# Mutations in a minibinder designed against SixA

The target is phosphohistidine phosphatase SixA from a Verrucomicrobiota bacterium.

Target sequence: MDLYFLRHGEADWPDWEKSDDERPLTKHGKKEMHEVAAFLKRLKTRPDLIVTSPLPRASQTAEIAAEHLKVKCREDKLLAPGFGRHELERLLKKYPADSLMIVGHEPDFTHTISQLTGGSLKLSKAGVALVELNRSWRNGRLLWLFPPKFSRKIK

Starting binder sequence: SRERRLIRAVVRLALEVFGFKSADYYEENGHFYIVFEDDDELQFAISASPENLALFERLARQQ

The predicted pose of the binder on its target:
């Protein structure tokens, strides 16, 4: 099974006065996510489904990816902050698929990838990682991990 | 070998085109990774498999 981890784009508003959970993507964050999604399309990335944290910065990221990749998108609060291996197992049972893209937050995704692959890797904002899971979903192989600047230079 | 050529192309792409500053090799659970890091601690990583290396060799040739 192929599992894509997509970390939400930039949402760093200097004078944000509403709830932190309500922070949307910045203008730069949206532009960057369009570039990343276009790159994923050129790699022929075709998950069967995209599932996202309901927080606006994540759902907006997922919507941009879904538009470019022509894949359906669902919100699931299992991907909200606090996501880990237990939530991943529940998510995979809930959405059976050969390939799945999940959109969420740090440090959750870096920790989960490390636990699955044994590596010590850091997923950047707008970064993407592909993990090939074994049949138990407890371990996997990291196939690749990309920061967003990769997308801007491979055109 | 083809694998060695592909590894060199990926390393060149990361260090020379994308400005990563270091490359480290890791082996975990029988799987082999190349990890690149830049001055901002951004990471690029790839499994050293023929399929992955060939994918990124194509990307390197376009630069």
């Amino acid at each position: 099974m192929d599992l894509y981890f997509l970390r939400h784009g930039e949402a760093d508003w200097p004078d944000w006065e509403k709830s932190d959970d309500e922070r949307p993507l910045t203008k730069h964050g949206k532009k960057e996510m369009h570039e990343v999604a276009a790159f994923l399309k050129r790699l022929k990335t075709r998950p069967d489904l995209i599932v996202t944290s309901p927080l606006p910065r994540a759902s907006q990221t997922a919507e941009i990816a879904a538009e470019h990749l022509k894949v359906k998108c669902r919100e699931d609060k299992l991907l909200a902050p606090g996501f880990g291996r237990h939530e991943l197992e529940r998510l995979l049972k809930k959405y059976p698929a050969d390939s799945l893209m999940i959109v969420g937050h740090e440090p959750d995704f870096t920790h989960t990838i490390s636990q699955l692959t044994g590596g010590s890797l850091k997923l950047s904002k707008a970064g993407v990682a592909l993990v090939e899971l074994n049949r138990s979903w407890r371990n996997g192989r990291l196939l690749w991990l990309f920061p967003p600047k990769f997308s801007r230079k491979i055109k | 070998s083809r694998e060695r050529r592909l590894i060199r192309a990926v390393v060149r792409l990361a260090l020379e085109v994308f400005g990563f500053k270091s490359a480290d090799y890791y082996e975990e659970n029988g799987h082999f990774y190349i990890v690149f890091e830049d001055d901002d601690e951004l990471q690029f990583a790839i499994s050293a498999s023929p399929e992955n290396l060939a994918l990124f060799e194509r990307l390197a040739r376009q630069q």

All structures and effects described here are computational predictions, and none has been confirmed by experiment.

## N29→V/Y33→M

In the starting binder, loop residue N29 grazes target T117, while Y33 on strand 2 rests against target L142 and hydrogen-bonds to its backbone. The variant is predicted to bind much more weakly and cannot be placed reliably on the target. Loss of the tyrosine ring and hydroxyl may contribute, as may a valine ill suited to the loop. The starting design remains the parent sequence.

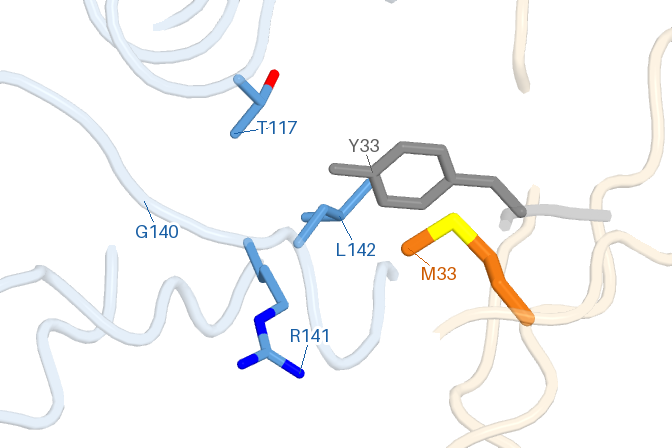
Y33→M near target T117 and G140–L142, with the old side chain gray, the new one orange and target residues blue. These views use one predicted model apiece and draw its polar contacts as dashes; some don't hold up in repeat predictions, and the text doesn't count them.

## Y33→F/A45→G

This variant removes the hydroxyl of binder Y33, which bonds to target L142, and the methyl of A45, whose strand 3 backbone pairs with target L145. Predicted binding is weaker. F33 lies against target L121 and lacks the bond to L142, while G45 keeps the backbone pairing. Either the lost hydrogen bond or a more flexible strand could be responsible.

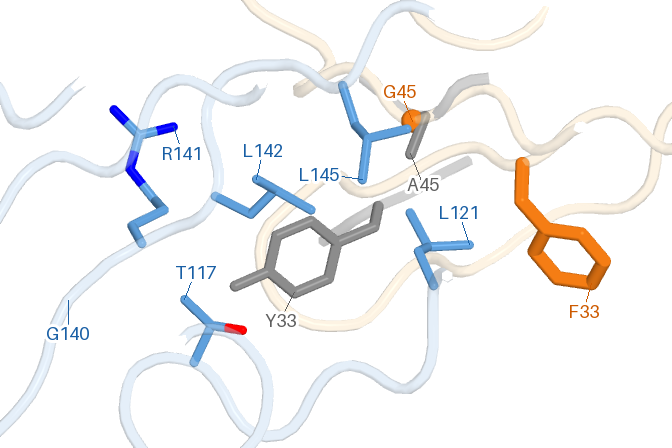
Y33→F/A45→G with target L121, L142 and L145.

## E41→G

Binder E41, on strand 3, forms a salt bridge with target K122. Glycine leaves predicted binding essentially unchanged and is not adopted. G41 makes no persistent target contact, so the bridge appears dispensable, as is common for charge pairs exposed to water.

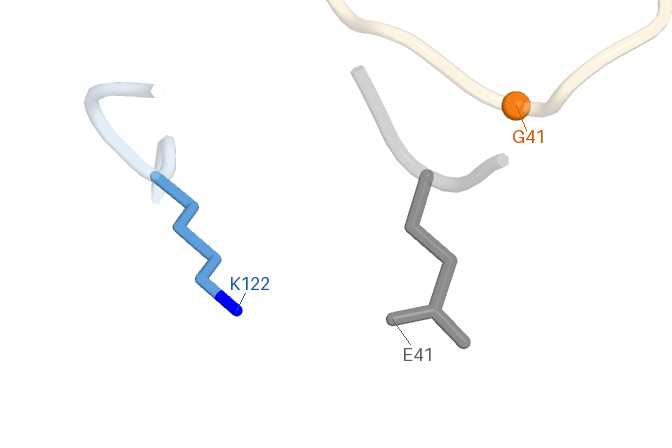
E41→G beside target K122.

## A45→G

Binder A45, the backbone partner of target L145, is now mutated alone. The mutation is computed to be unfavorable. The backbone bond survives and binder D40 gains contact with target K149, so the contacts do not explain the loss. Glycine's low strand propensity may matter in this parent sequence.

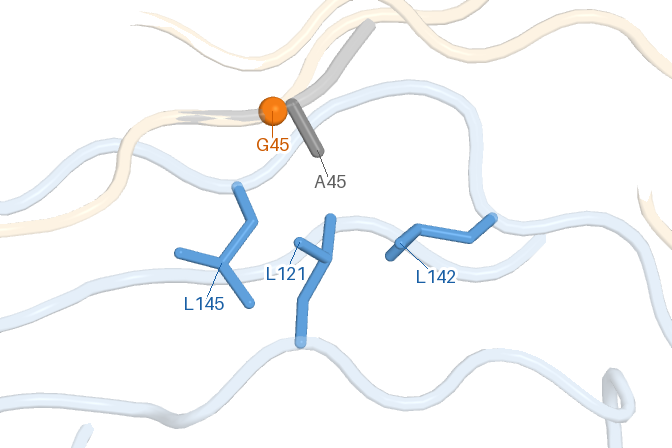
A45→G with target L121, L142 and L145.

## F20→Q/F44→N

Binder F20, in a loop, contacts target K149 and F150, and F44 on strand 3 sits against target F146, P147 and F150. With both replaced, the modelled interface deteriorates sharply, and no dependable bound arrangement emerges. Polar amides are probably poor substitutes for two rings on this largely nonpolar patch.

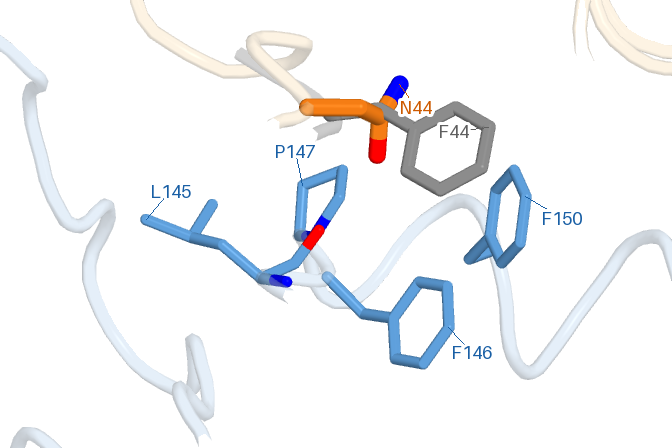
F44→N with target L145, F146, P147 and F150.

## E28→D/Q43→M

Binder E28 on strand 1 touches target G118, and Q43 on strand 3 hydrogen-bonds to the backbone of target K122. The pair of mutations is expected to reduce affinity. The shorter D28 only brushes target T117, while M43 contacts L121 and K122 without the hydrogen bond. Shorter reach, loss of the amide, or both may account for this.

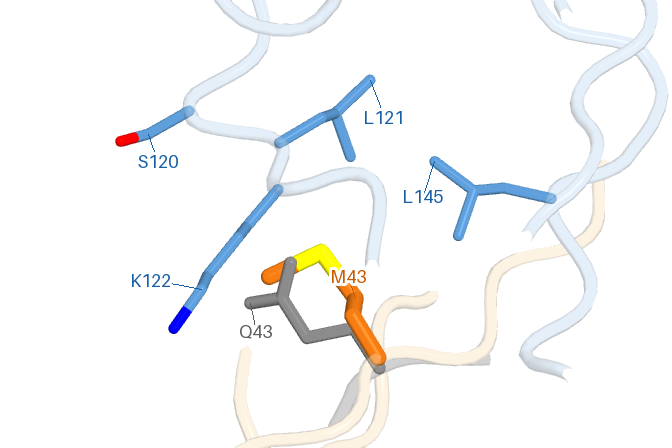
Q43→M with target S120, L121, K122 and L145.

## S49→E/Q63→A

Binder loop residue S49 makes marginal contact with target R141, as does the terminal Q63 with target K153, I154 and K155. The variant is predicted to bind more tightly and becomes the parent sequence.

E49 forms a salt bridge with R141, and A63 settles against K153 and I154. Binder V17 gains a backbone hydrogen bond to target K153 and binder L42 meets target P147, although Y33 no longer packs against target L142. Charge pairing and a closer-fitting terminus are both plausible causes, and their shares cannot be separated.

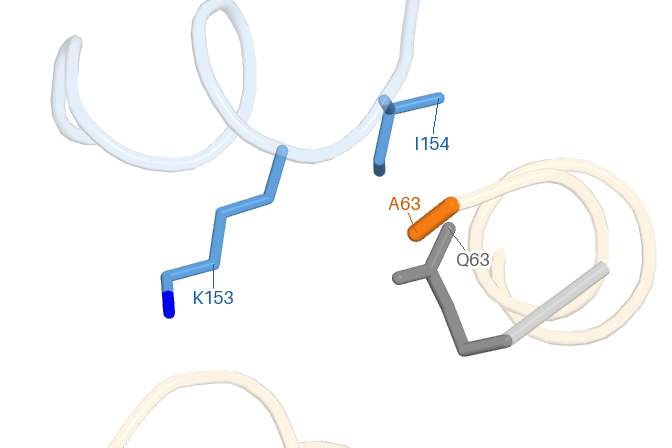
Q63→A near target K153 and I154, with the old binder superposed on the new pose.

## V17→E/F20→E

The backbone of binder V17, in helix 1, bonds to target K153, and F20 covers target K149 and F150. Predicted binding is far weaker with the two glutamates, and the binder's placement becomes uncertain. Despite the nearby target lysines, negative charge apparently cannot make up for the hydrophobic packing removed.

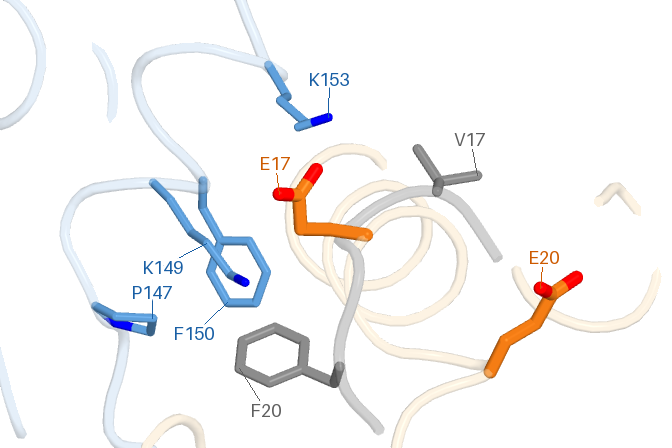
V17→E/F20→E near target P147, K149, F150 and K153, with the variant superposed on the earlier pose.

## V17→A/F44→A

Alanine replaces binder V17, a backbone partner of target K153, and F44, which spans target F146, P147 and F150. The variant is computed to be strongly unfavorable. A17 scarcely reaches K153, and A44 retains only F146. Binder F18 and S47 lose hydrogen bonds to target K149 and L143, respectively. New packing by binder Y33, I46 and F56 does not compensate, perhaps because the missing ring leaves a gap.

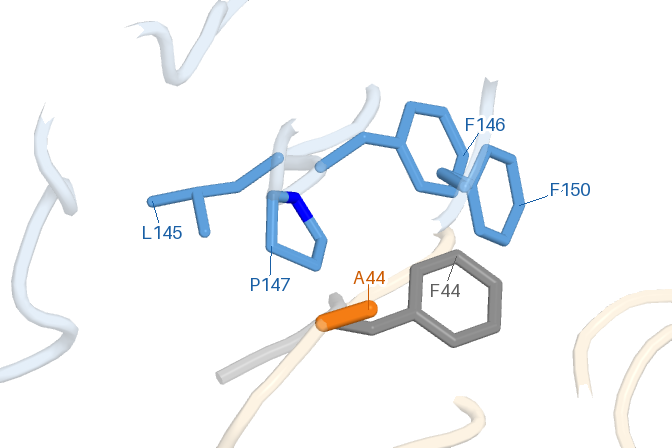
F44→A with target L145, F146, P147 and F150.

## A45→I/F56→H

In this parent sequence, binder A45 touches target L121 and pairs with L145, while F56 in helix 2 contacts target F146 and F150. The mutations are expected to reduce affinity greatly, and the prediction yields no trustworthy complex. Isoleucine may crowd the paired strands, or histidine may be too polar for the aromatic cluster.

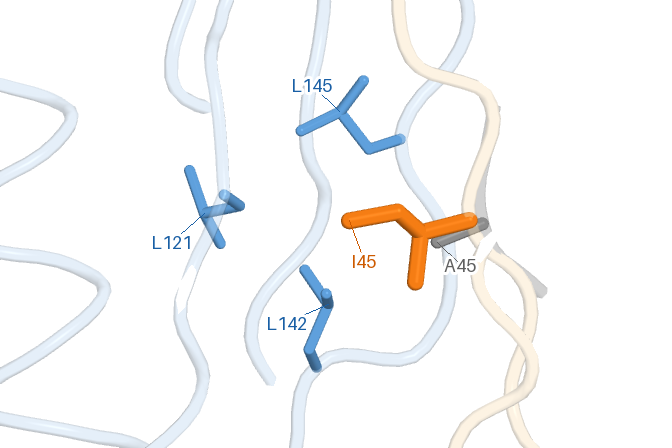
A45→I with target L121, L142 and L145.

## L42→E

Binder L42, on strand 3, lies against target P147 and K149. The modelled interface improves with glutamate, and the mutation is carried forward. E42 contacts target S124 instead. No salt bridge appears, but an acidic side chain may suit this polar, lysine-flanked edge better than leucine does.

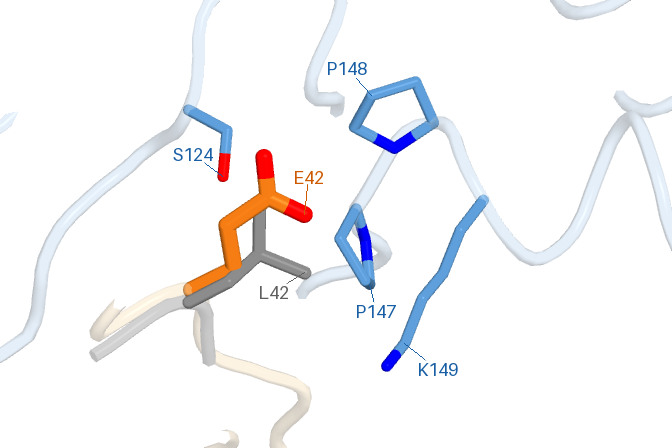
L42→E with target S124, P147, P148 and K149.

## N52→Y/L55→F

In binder helix 2, N52 now only skims target L143 and W144, and L55 contacts target L43. Predicted binding is stronger, and both mutations enter the parent sequence.

Y52 rests on L143, and F55 reaches target F146 as well as L43. Binder L59 adds contacts with target F39 and F146, and Y33 regains target L142, although S47 loses a hydrogen bond to the L143 backbone. Together, the larger rings probably fill the space between this helix and the target's hydrophobic surface more completely.

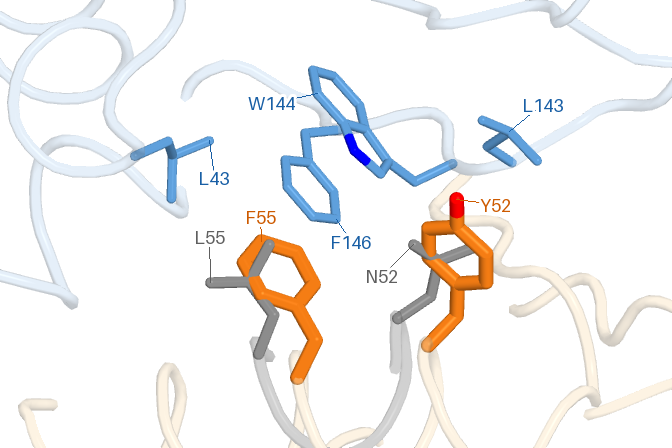
N52→Y/L55→F with target L43, L143, W144 and F146.

## F44→H

Binder F44, seated on target F146, P147 and F150, is changed alone. The variant is predicted to bind much more weakly. H44 keeps P147 and F150 but loses F146. Binder F18 loses its hydrogen bond to target K149, and F20 its packing there, while new contacts, including a salt bridge from binder D40 to K149, fail to compensate. A smaller, more polar ring seems insufficient at this site.

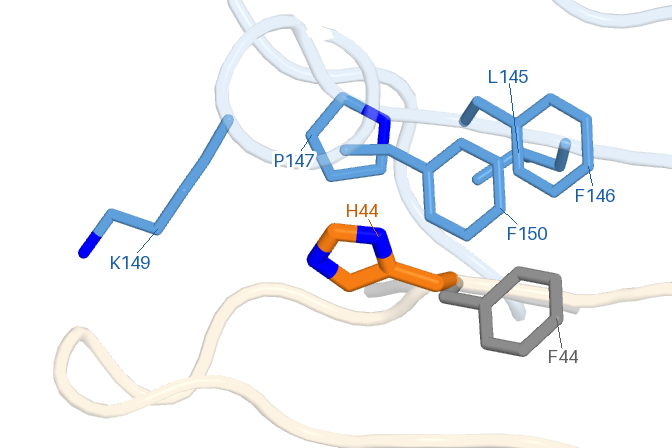
F44→H with target F146, P147, K149 and F150.

## S22→T/Q43→N

Binder S22 on strand 1 has no lasting target contact, whereas Q43 touches target L121 and K122 and bonds to the K122 backbone. Predicted affinity is about the same, and the parent sequence is retained. T22 remains off the interface, and N43 keeps the hydrogen bond while losing L121. A shorter amide may be tolerated because it preserves that bond.

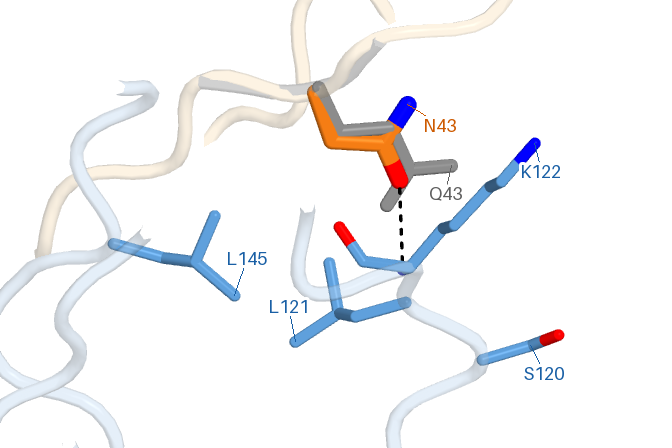
Q43→N with target S120, L121, K122 and L145.

## F20→Y/F44→E

Binder F20 and F44 share target F150, with F20 also meeting K149 and F44 meeting F146 and P147. The modelled interface deteriorates markedly. Y20 only grazes P147, and binder L59 loses target F39 and F146. E44 keeps the neighbors of F44, but burying a carboxylate among them is probably costly. The added hydroxyl of Y20 may also contribute.

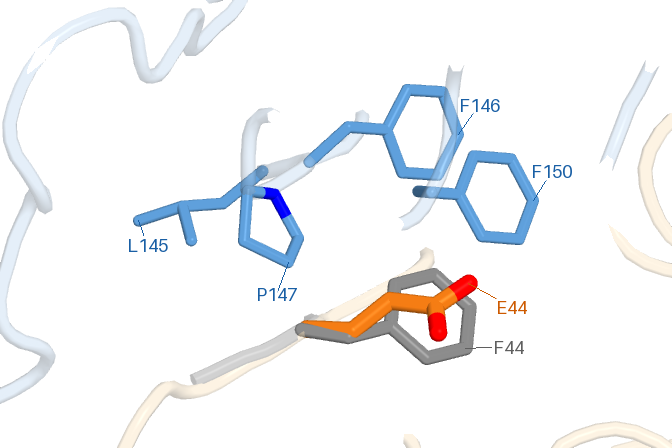
F44→E with target L145, F146, P147 and F150.

## A45→G in the current parent sequence

Binder A45 still pairs with the backbone of target L145. This time glycine is computed to be roughly neutral, and it is not retained. G45 keeps the pairing, and binder Y33 gains a hydrogen bond to the backbone of target G119. The mutations accumulated since the earlier test may let the interface tolerate a more flexible strand.

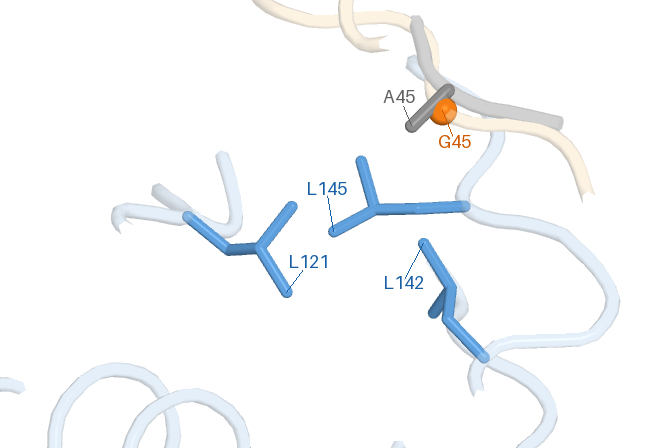
A45→G beside target L121, L142 and L145.

## D38→E/Y52→L

Binder D38 on strand 2 forms a salt bridge with target K149, and Y52 lies on target L143. Predicted binding is much weaker. E38 keeps the bridge and L52 still touches L143, while target F146 exchanges binder F55 for F56. These modest shifts do not readily explain so large a loss, though leucine may seat helix 2 less well.

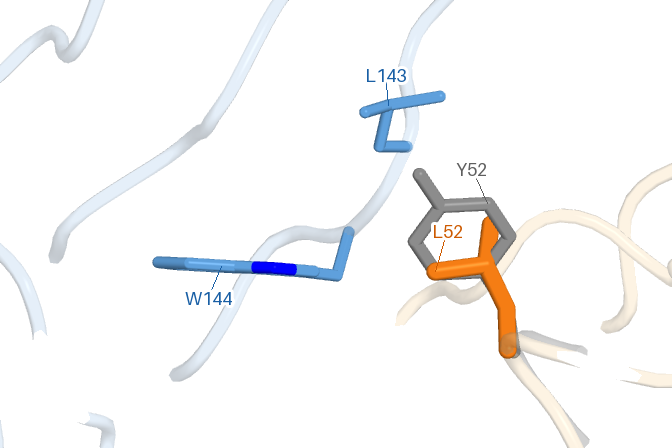
Y52→L with target L143 and W144.

## A63→P

The binder's terminal A63 contacts target I154. Proline has little effect on predicted affinity, and alanine is kept. P63 has no stable contact with the target, suggesting that packing by this last residue contributes little.

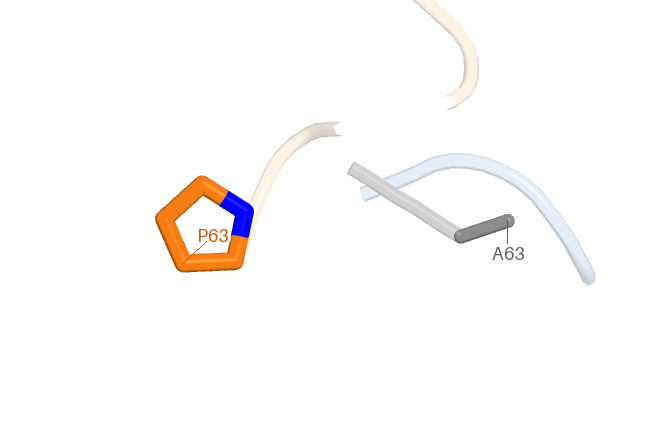
A63→P, with the old binder superposed on the new pose and no target residue near enough to draw.

## Q43→M/A45→Y

On binder strand 3, Q43 contacts target L121 and bonds to the K122 backbone, and A45 pairs with target L145. The mutations are expected to reduce affinity substantially. M43 retains only L121. Y45 keeps the pairing and touches target L121, L142 and L145, but binder E28 and V35 lose target G118 and L121, respectively. The bulky ring may push the sheet away, compounding the loss of the amide's hydrogen bond.

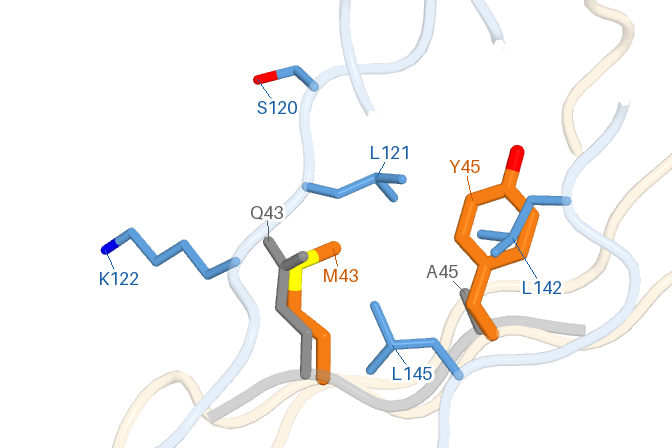
Q43→M/A45→Y with target L121, K122, L142 and L145.

## Final design: L42→E/S49→E/N52→Y/L55→F/Q63→A

The best design carries these five mutations. It is predicted to bind far more tightly than the starting binder, and its interface is modelled with confidence.

Final sequence: SRERRLIRAVVRLALEVFGFKSADYYEENGHFYIVFEDDDEEQFAISAEPEYLAFFERLARQA

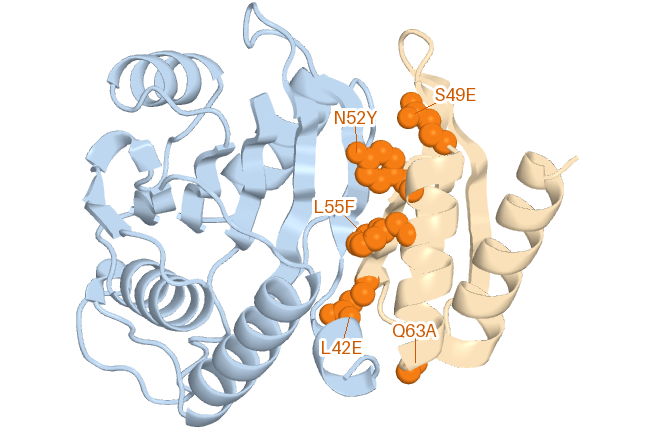
The final complex, with the target pale blue, the binder pale orange and the mutated side chains as orange spheres.

## What the predictions favor

The predictions favor a binder strand that pairs with target L143 and L145 through the backbones of S47 and A45, alongside hydrophobic cover for target F146, P147 and F150. Phenylalanine at binder position 44 is the clearest preference, since even histidine alone is strongly unfavorable. Binder F18, F20 and F56 complete this cluster, although none is tested singly. On helix 2, aromatic residues at 52 and 55 are favored as a pair and, with L59, cover target L143, L43, F146 and F39.

At the margins, the favored binder has glutamate at 42 near target S124, and acids at 38 and 49 facing target K149 and R141. An amide at binder position 43 preserves the bond to the target K122 backbone. Alanine is the safest choice at 45, where tolerance of glycine depends on the surrounding sequence. Binder positions 41 and 63 appear permissive.

The predictions argue against small, polar or charged replacements in the aromatic cluster and, on the evidence of double mutants only, against bulky residues at 45. Added contacts do not ensure stronger predicted binding when they come at the expense of the surrounding fit.